The target is a DRBM domain-containing protein from Euthyneura, possibly just one domain of it: MSNVARAKDLSNKHPVSALMELCNRRRWGPPIFTVVEESGPDHKKTFLFKVKINNVEYQPASASLNKKTAKAQCATVCLQEMGLLPRDPPT

The starting binder is a nanobody, numbered sequentially along its chain: DVQLVESGGGLVQPGGSLRLSCAASESIVSRYAMAWYRQGPGEQRELVAVIFRSGSTSYADSVKGRFTISRDNAKNMVYLLMSNLRPEDTAVYYCNRFTDDPWGQGTQVTVSS

Predicted structure:
Amino acid sequence: MSNVARAKDLSNKHPVSALMELCNRRRWGPPIFTVVEESGPDHKKTFLFKVKINNVEYQPASASLNKKTAKAQCATVCLQEMGLLPRDPPT
Amino acid sequence: DVQLVESGGGLVQPGGSLRLSCAASESIVSRYAMAWYRQGPGEQRELVAVIFRSGSTSYADSVKGRFTISRDNAKNMVYLLMSNLRPEDTAVYYCNRFTDDPWGQGTQVTVSS
């Protein structure tokens, strides 16, 4: 019935790549990440991203210490909020 | 397989309101982001609204401020409250998980004088 990727398949991939693959399979165009906030001192600056998927936006509450980590975290939380990844990451 | 049944559509005058319902046969409403899509005459299907697992919501620009998506996890129901309806909102409305193409029959909303 559904072509939605299984959570196991997505947990084996970098989260930005997993989100890109989902958007490609759905023919939604690529996810668009935007920095919405930079705050804190220079050596501990944090970044908050939002992501636009299929004309709607999702913004996680969490911020991260660098843009690459913040972008990956945004993608992870987005997939978790969709129900495609578990909330408890494997250890 | 999950069954999803949309209802609540009808004929309404411009400026009117309707509340659409989506009944799920299984406990998916709390476990997935849920969405409403619509397809107008001769148009491609478009996303209208999404409610994420946390309860956070997001809307297509064309409906922001006029439509409200909500859900009742205990009843496995998703709702779309539509206000200030306009003729361009005329469409068949579908619900499903945000990540799935809708496959139900949908519910027709017609906005006309």

The site on the target combines helix residues such as L22, R26, E81 and M82, strand residues I53, V56 and Y58, and loop residues including S2, V4, W28 and L84. All structures and outcomes here are computed predictions, not measurements. The starting binder is the working design until a substitution improves on it.

How is predicted binding affected by D100→P in CDR3? Negatively. The aspartate hydrogen-bonds to target S2, whereas proline rests against R26. Binder F98 also loses contact with target V56, and binder T99 with M82 and L84, suggesting that the rigid ring disturbs the neighbouring loop.

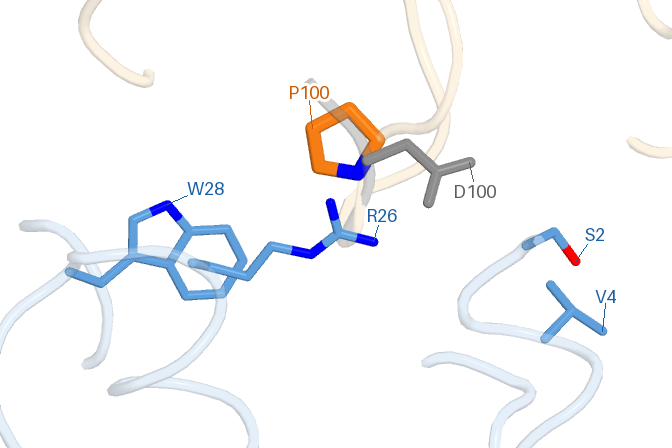
D100→P is shown near target S2, V4, R26 and W28, with the old side chain gray, the new one orange and target residues blue. Only one of the repeated predictions is pictured each time, with dashes for its possible hydrogen bonds; the text counts only contacts that most of the models share.

Does Y59→R in CDR2 undermine what the working design already does well? No, it keeps pace in the prediction. The tyrosine only grazes target N55 and V56, and arginine makes no lasting contact. Binder D100's hydrogen bond to target S2 also goes, at no evident cost.

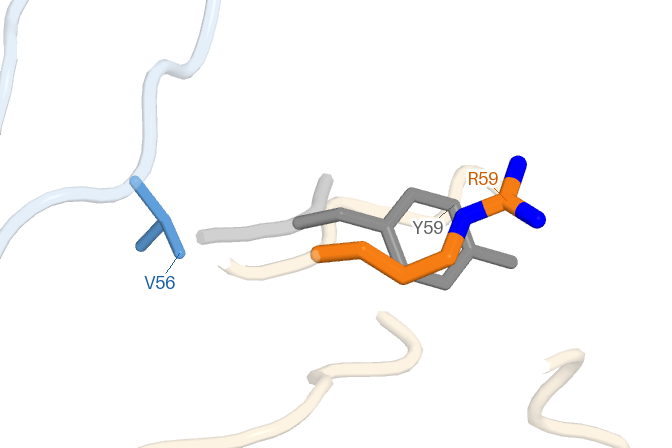
Y59→R is shown with target V56.

After Y59→E, is the binder expected to bind more or less avidly? Apparently neither. Glutamate brushes target N55 and V56 as tyrosine does, while binder T99 leaves target L22 and binder D100 leaves S2. With either charge tolerated, position 59 seems peripheral.

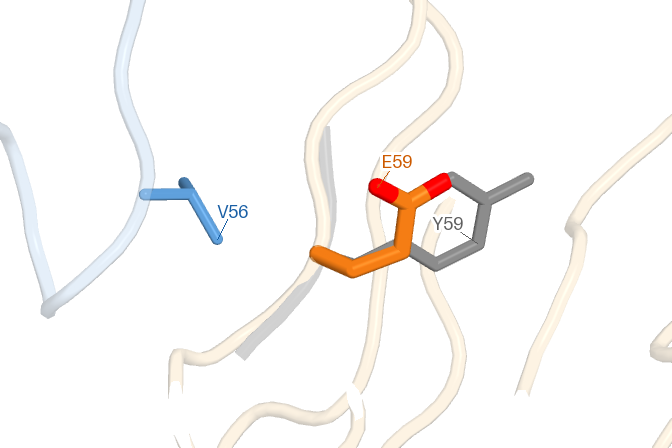
Y59→E is shown with target V56.

Would A33→M in CDR1 tighten or loosen the modelled grip? Loosen it. Both residues pack against target M82 and form a backbone hydrogen bond with it. However, binder R53 loses its backbone-to-backbone bond with target E81, binder S58 leaves V56 and binder T99 leaves L22. The longer side chain may crowd a close fit.

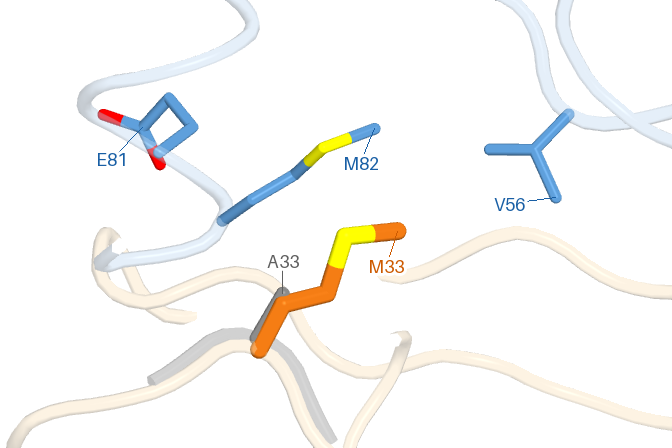
A33→M is shown with target V56, E81 and M82.

How would D100→L change the predicted interaction? It likely wouldn't. Leucine gives up the hydrogen bond to target S2 and just skims R26, and binder T99 slips off target L22. Since the S2 bond appears dispensable, proline's penalty more plausibly comes from its constrained backbone.

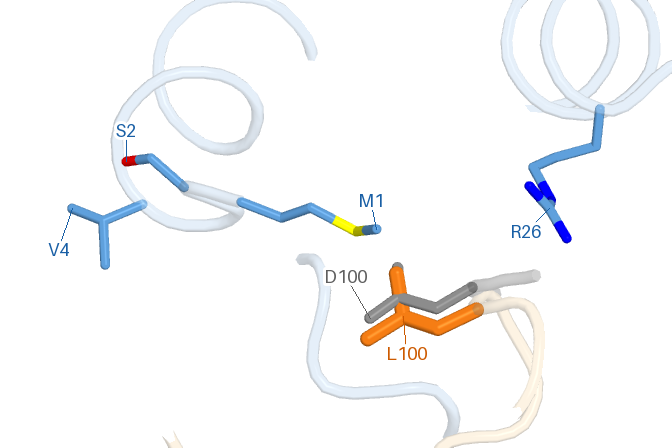
D100→L is shown with target M1, S2, V4 and R26.

Suppose S54→M is introduced into CDR2. What happens to computed binding? Probably very little. The serine hydrogen-bonds to target E81 through both side chain and backbone. Methionine keeps the backbone bond and lies against E81 and R87, perhaps compensating for the missing hydroxyl. Binder T99's contact with target L22 and D100's with S2 drop away.

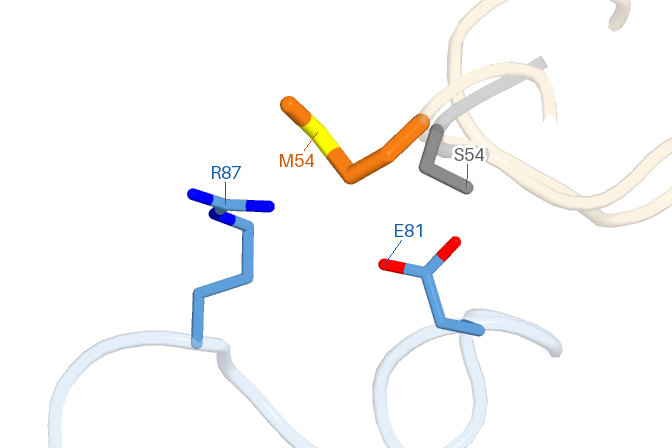
S54→M is shown with target E81 and R87.

What does F98→G in CDR3 do to predicted binding? It harms it severely. The phenylalanine sits among target W28, I53, N54, V56 and M82, a largely hydrophobic patch well suited to an aromatic ring. With glycine, the binder cannot be placed reliably, which suggests that the ring anchors the complex.

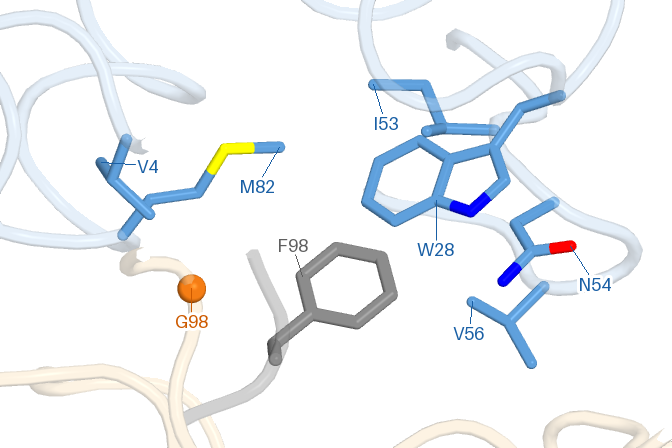
F98→G is laid onto the earlier design's pose, with target V4, W28, I53, N54, V56 and M82.

Does F98→V undermine the working design's modelled hold? Yes, badly. Again no trustworthy binding arrangement emerges. Valine is hydrophobic but presumably too short to span the patch from target W28 to M82, so size and shape seem to matter too.

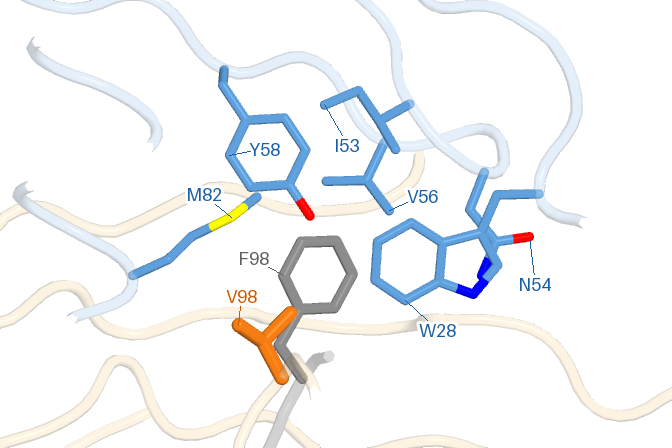
F98→V is shown with target W28, I53, N54, V56, Y58 and M82.

After T99→W in CDR3, is predicted binding more or less avid? It looks unchanged. Tryptophan keeps threonine's packing against target L22, M82 and L84 and its backbone bond to R26. It also reaches V4 and hydrogen-bonds to the M82 backbone, while binder D100 lets go of target S2. A broader footprint need not make a better design.

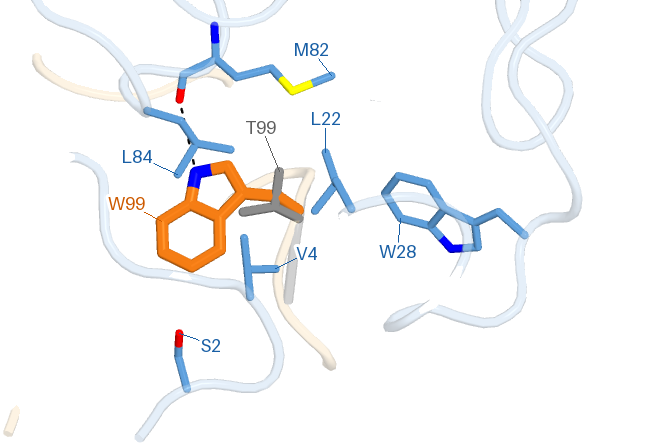
T99→W is shown with target S2, V4, L22, W28, M82 and L84.

Would S54→P tighten or loosen the predicted grip? Loosen it greatly. Proline touches target E81 but, lacking both a hydroxyl and a backbone NH, keeps none of serine's hydrogen bonds. Neighbouring binder R53 loses a backbone bond to E81 too. Since methionine is tolerated here, the backbone's bonding and shape probably matter most.

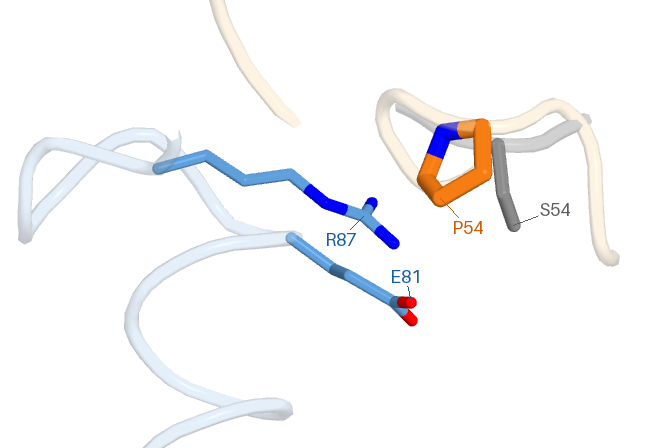
S54→P is shown with target E81 and R87.

How would S58→G in CDR2 change the modelled interaction? Hardly at all. The serine lies against target V56 and hydrogen-bonds to the backbone of E57. Glycine only grazes them, and binder F98 also loses V56, so these contacts seem expendable.

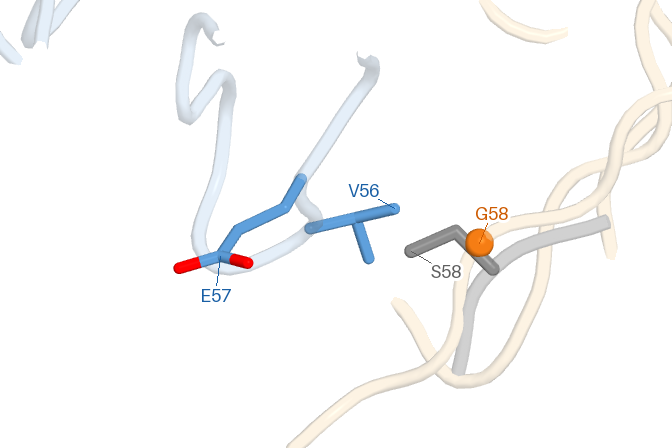
S58→G is shown with target V56 and E57.

Suppose CDR3 carries D101→E. What is expected of its binding? Little change. The aspartate forms a salt bridge with target R26, which the longer glutamate scarcely touches despite having the same charge.

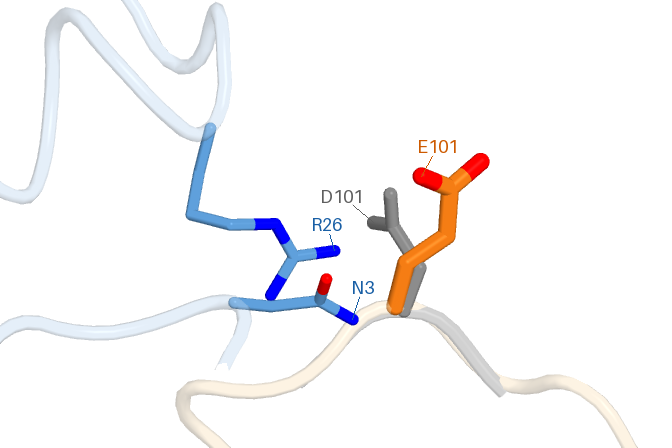
D101→E is shown with target N3 and R26.

How is predicted binding affected by D101→Y? It isn't, really. Tyrosine gives up the salt bridge to target R26 and finds no stable partner, and binder D100's bond to target S2 goes too. The bridge may add little because water competes for its charges.

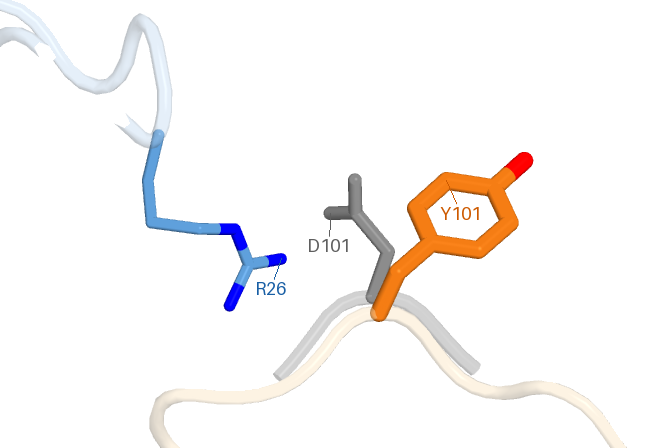
D101→Y is shown with target R26.

Does R97→W in CDR3 undermine the working design? Yes, it is predicted to bind less well. The arginine only brushes target S2, and tryptophan has no consistent contact, so the contacts do not explain the decline. A bulky ring might unsettle the loop beside binder F98.

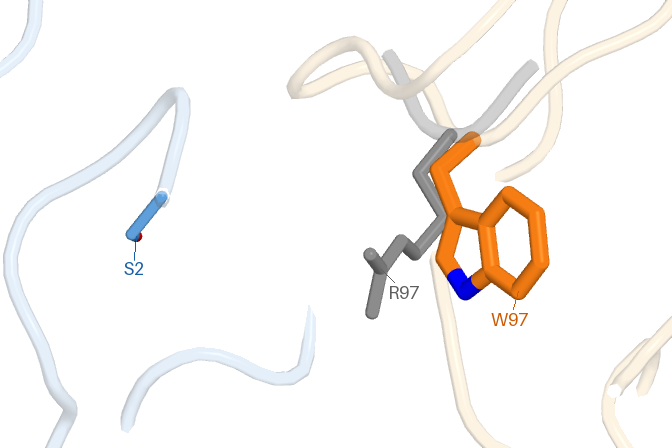
R97→W is shown with target S2.

After F52→Y in CDR2, should the binder bind more or less avidly? Neither, by the prediction. Both rings pack against target Y58 and E81, and the added hydroxyl makes no hydrogen bond to the target. Binder F98 gains a backbone bond to target R26 without evident benefit.

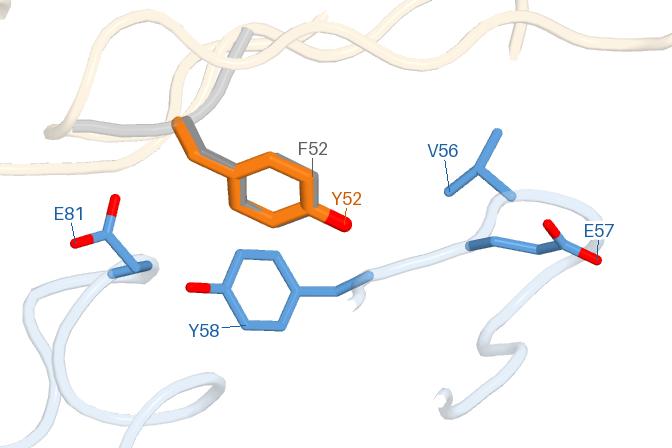
F52→Y is shown with target V56, E57, Y58 and E81.

Would T99→D tighten or loosen the computed grip? Tighten it, and this becomes the working design. Aspartate keeps the backbone bond to target R26 and the contact with L84 but leaves L22 and M82, while binder F52 now reaches M82. The contacts offer no clear explanation, though a negative charge near target R26 may help.

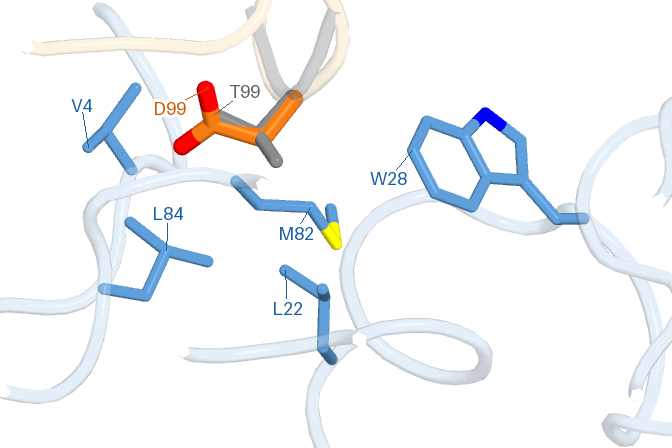
T99→D is shown with target V4, L22, W28, M82 and L84.

How would adding D100→G change the predicted interaction? It likely wouldn't, so it is not kept. In the working design, D100 rests against target V4, whereas glycine makes a backbone hydrogen bond to R26. As with leucine, the aspartate side chain appears replaceable.

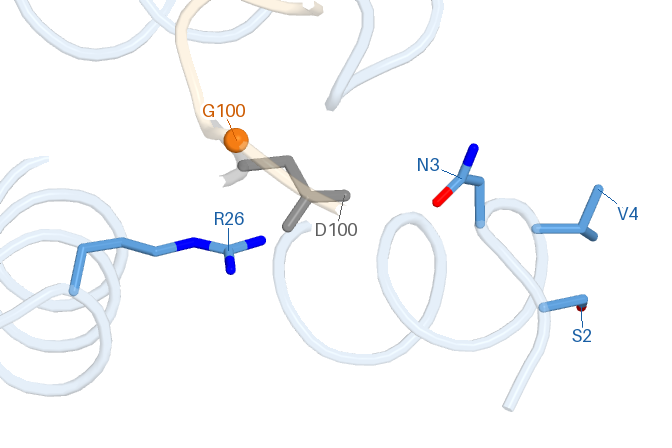
D100→G is shown with target S2, N3, V4 and R26.

Suppose F52→H is introduced alongside D99. What happens to predicted binding? It improves, and the substitution is kept. Histidine leaves target M82 but still packs against Y58 and E81, and it adds a hydrogen bond to Y58. Binder Y32 gains target L84, while binder L47 leaves target N54 and V56 and binder R53 loses a backbone bond to E81. A smaller ring with polar nitrogens plausibly suits this partly polar surface, supplying a bond that tyrosine does not.

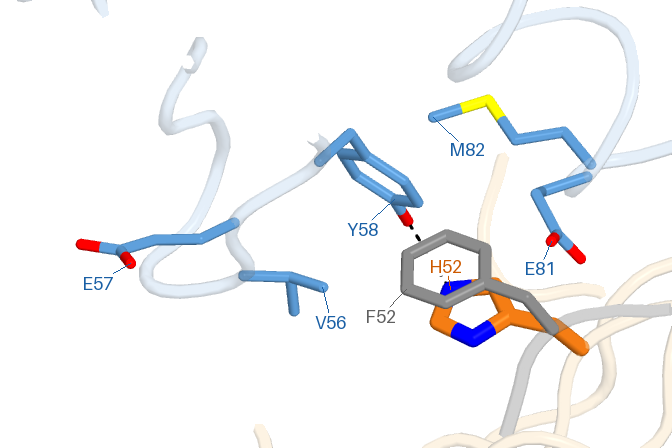
F52→H is shown with target V56, E57, Y58, E81 and M82.

The best design overall carries F52→H/T99→D and is predicted to bind far better than the start, with moderate confidence in its modelled interface: DVQLVESGGGLVQPGGSLRLSCAASESIVSRYAMAWYRQGPGEQRELVAVIHRSGSTSYADSVKGRFTISRDNAKNMVYLLMSNLRPEDTAVYYCNRFDDDPWGQGTQVTVSS

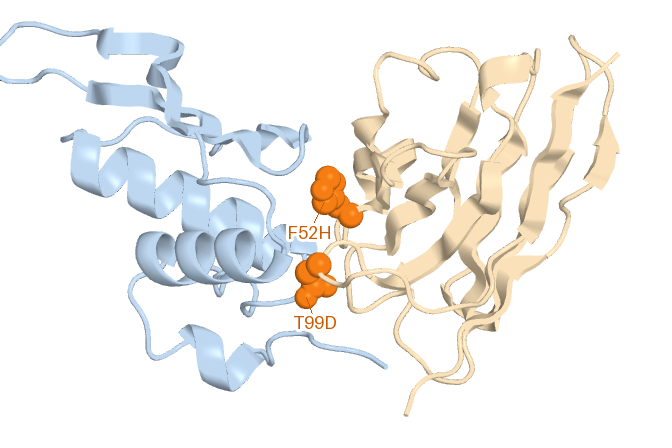
The whole final complex is shown with the target pale blue, the binder pale orange and the side chains that differ from the start as orange spheres.

For this target, the predictions favor a large aromatic side chain at binder position 98, where phenylalanine covers the patch around target W28, I53, V56 and M82. They favor a small residue at binder 33 against target M82, and a backbone at binder 53 and 54 that can hydrogen-bond to target E81. Histidine is preferred at binder 52, facing target Y58, and aspartate at binder 99, beside target L84. Binder positions 58, 59, 100 and 101 appear more forgiving. The predictions argue against shrinking the binder's F98, placing proline at its positions 54 or 100, or introducing methionine at 33 or tryptophan at 97.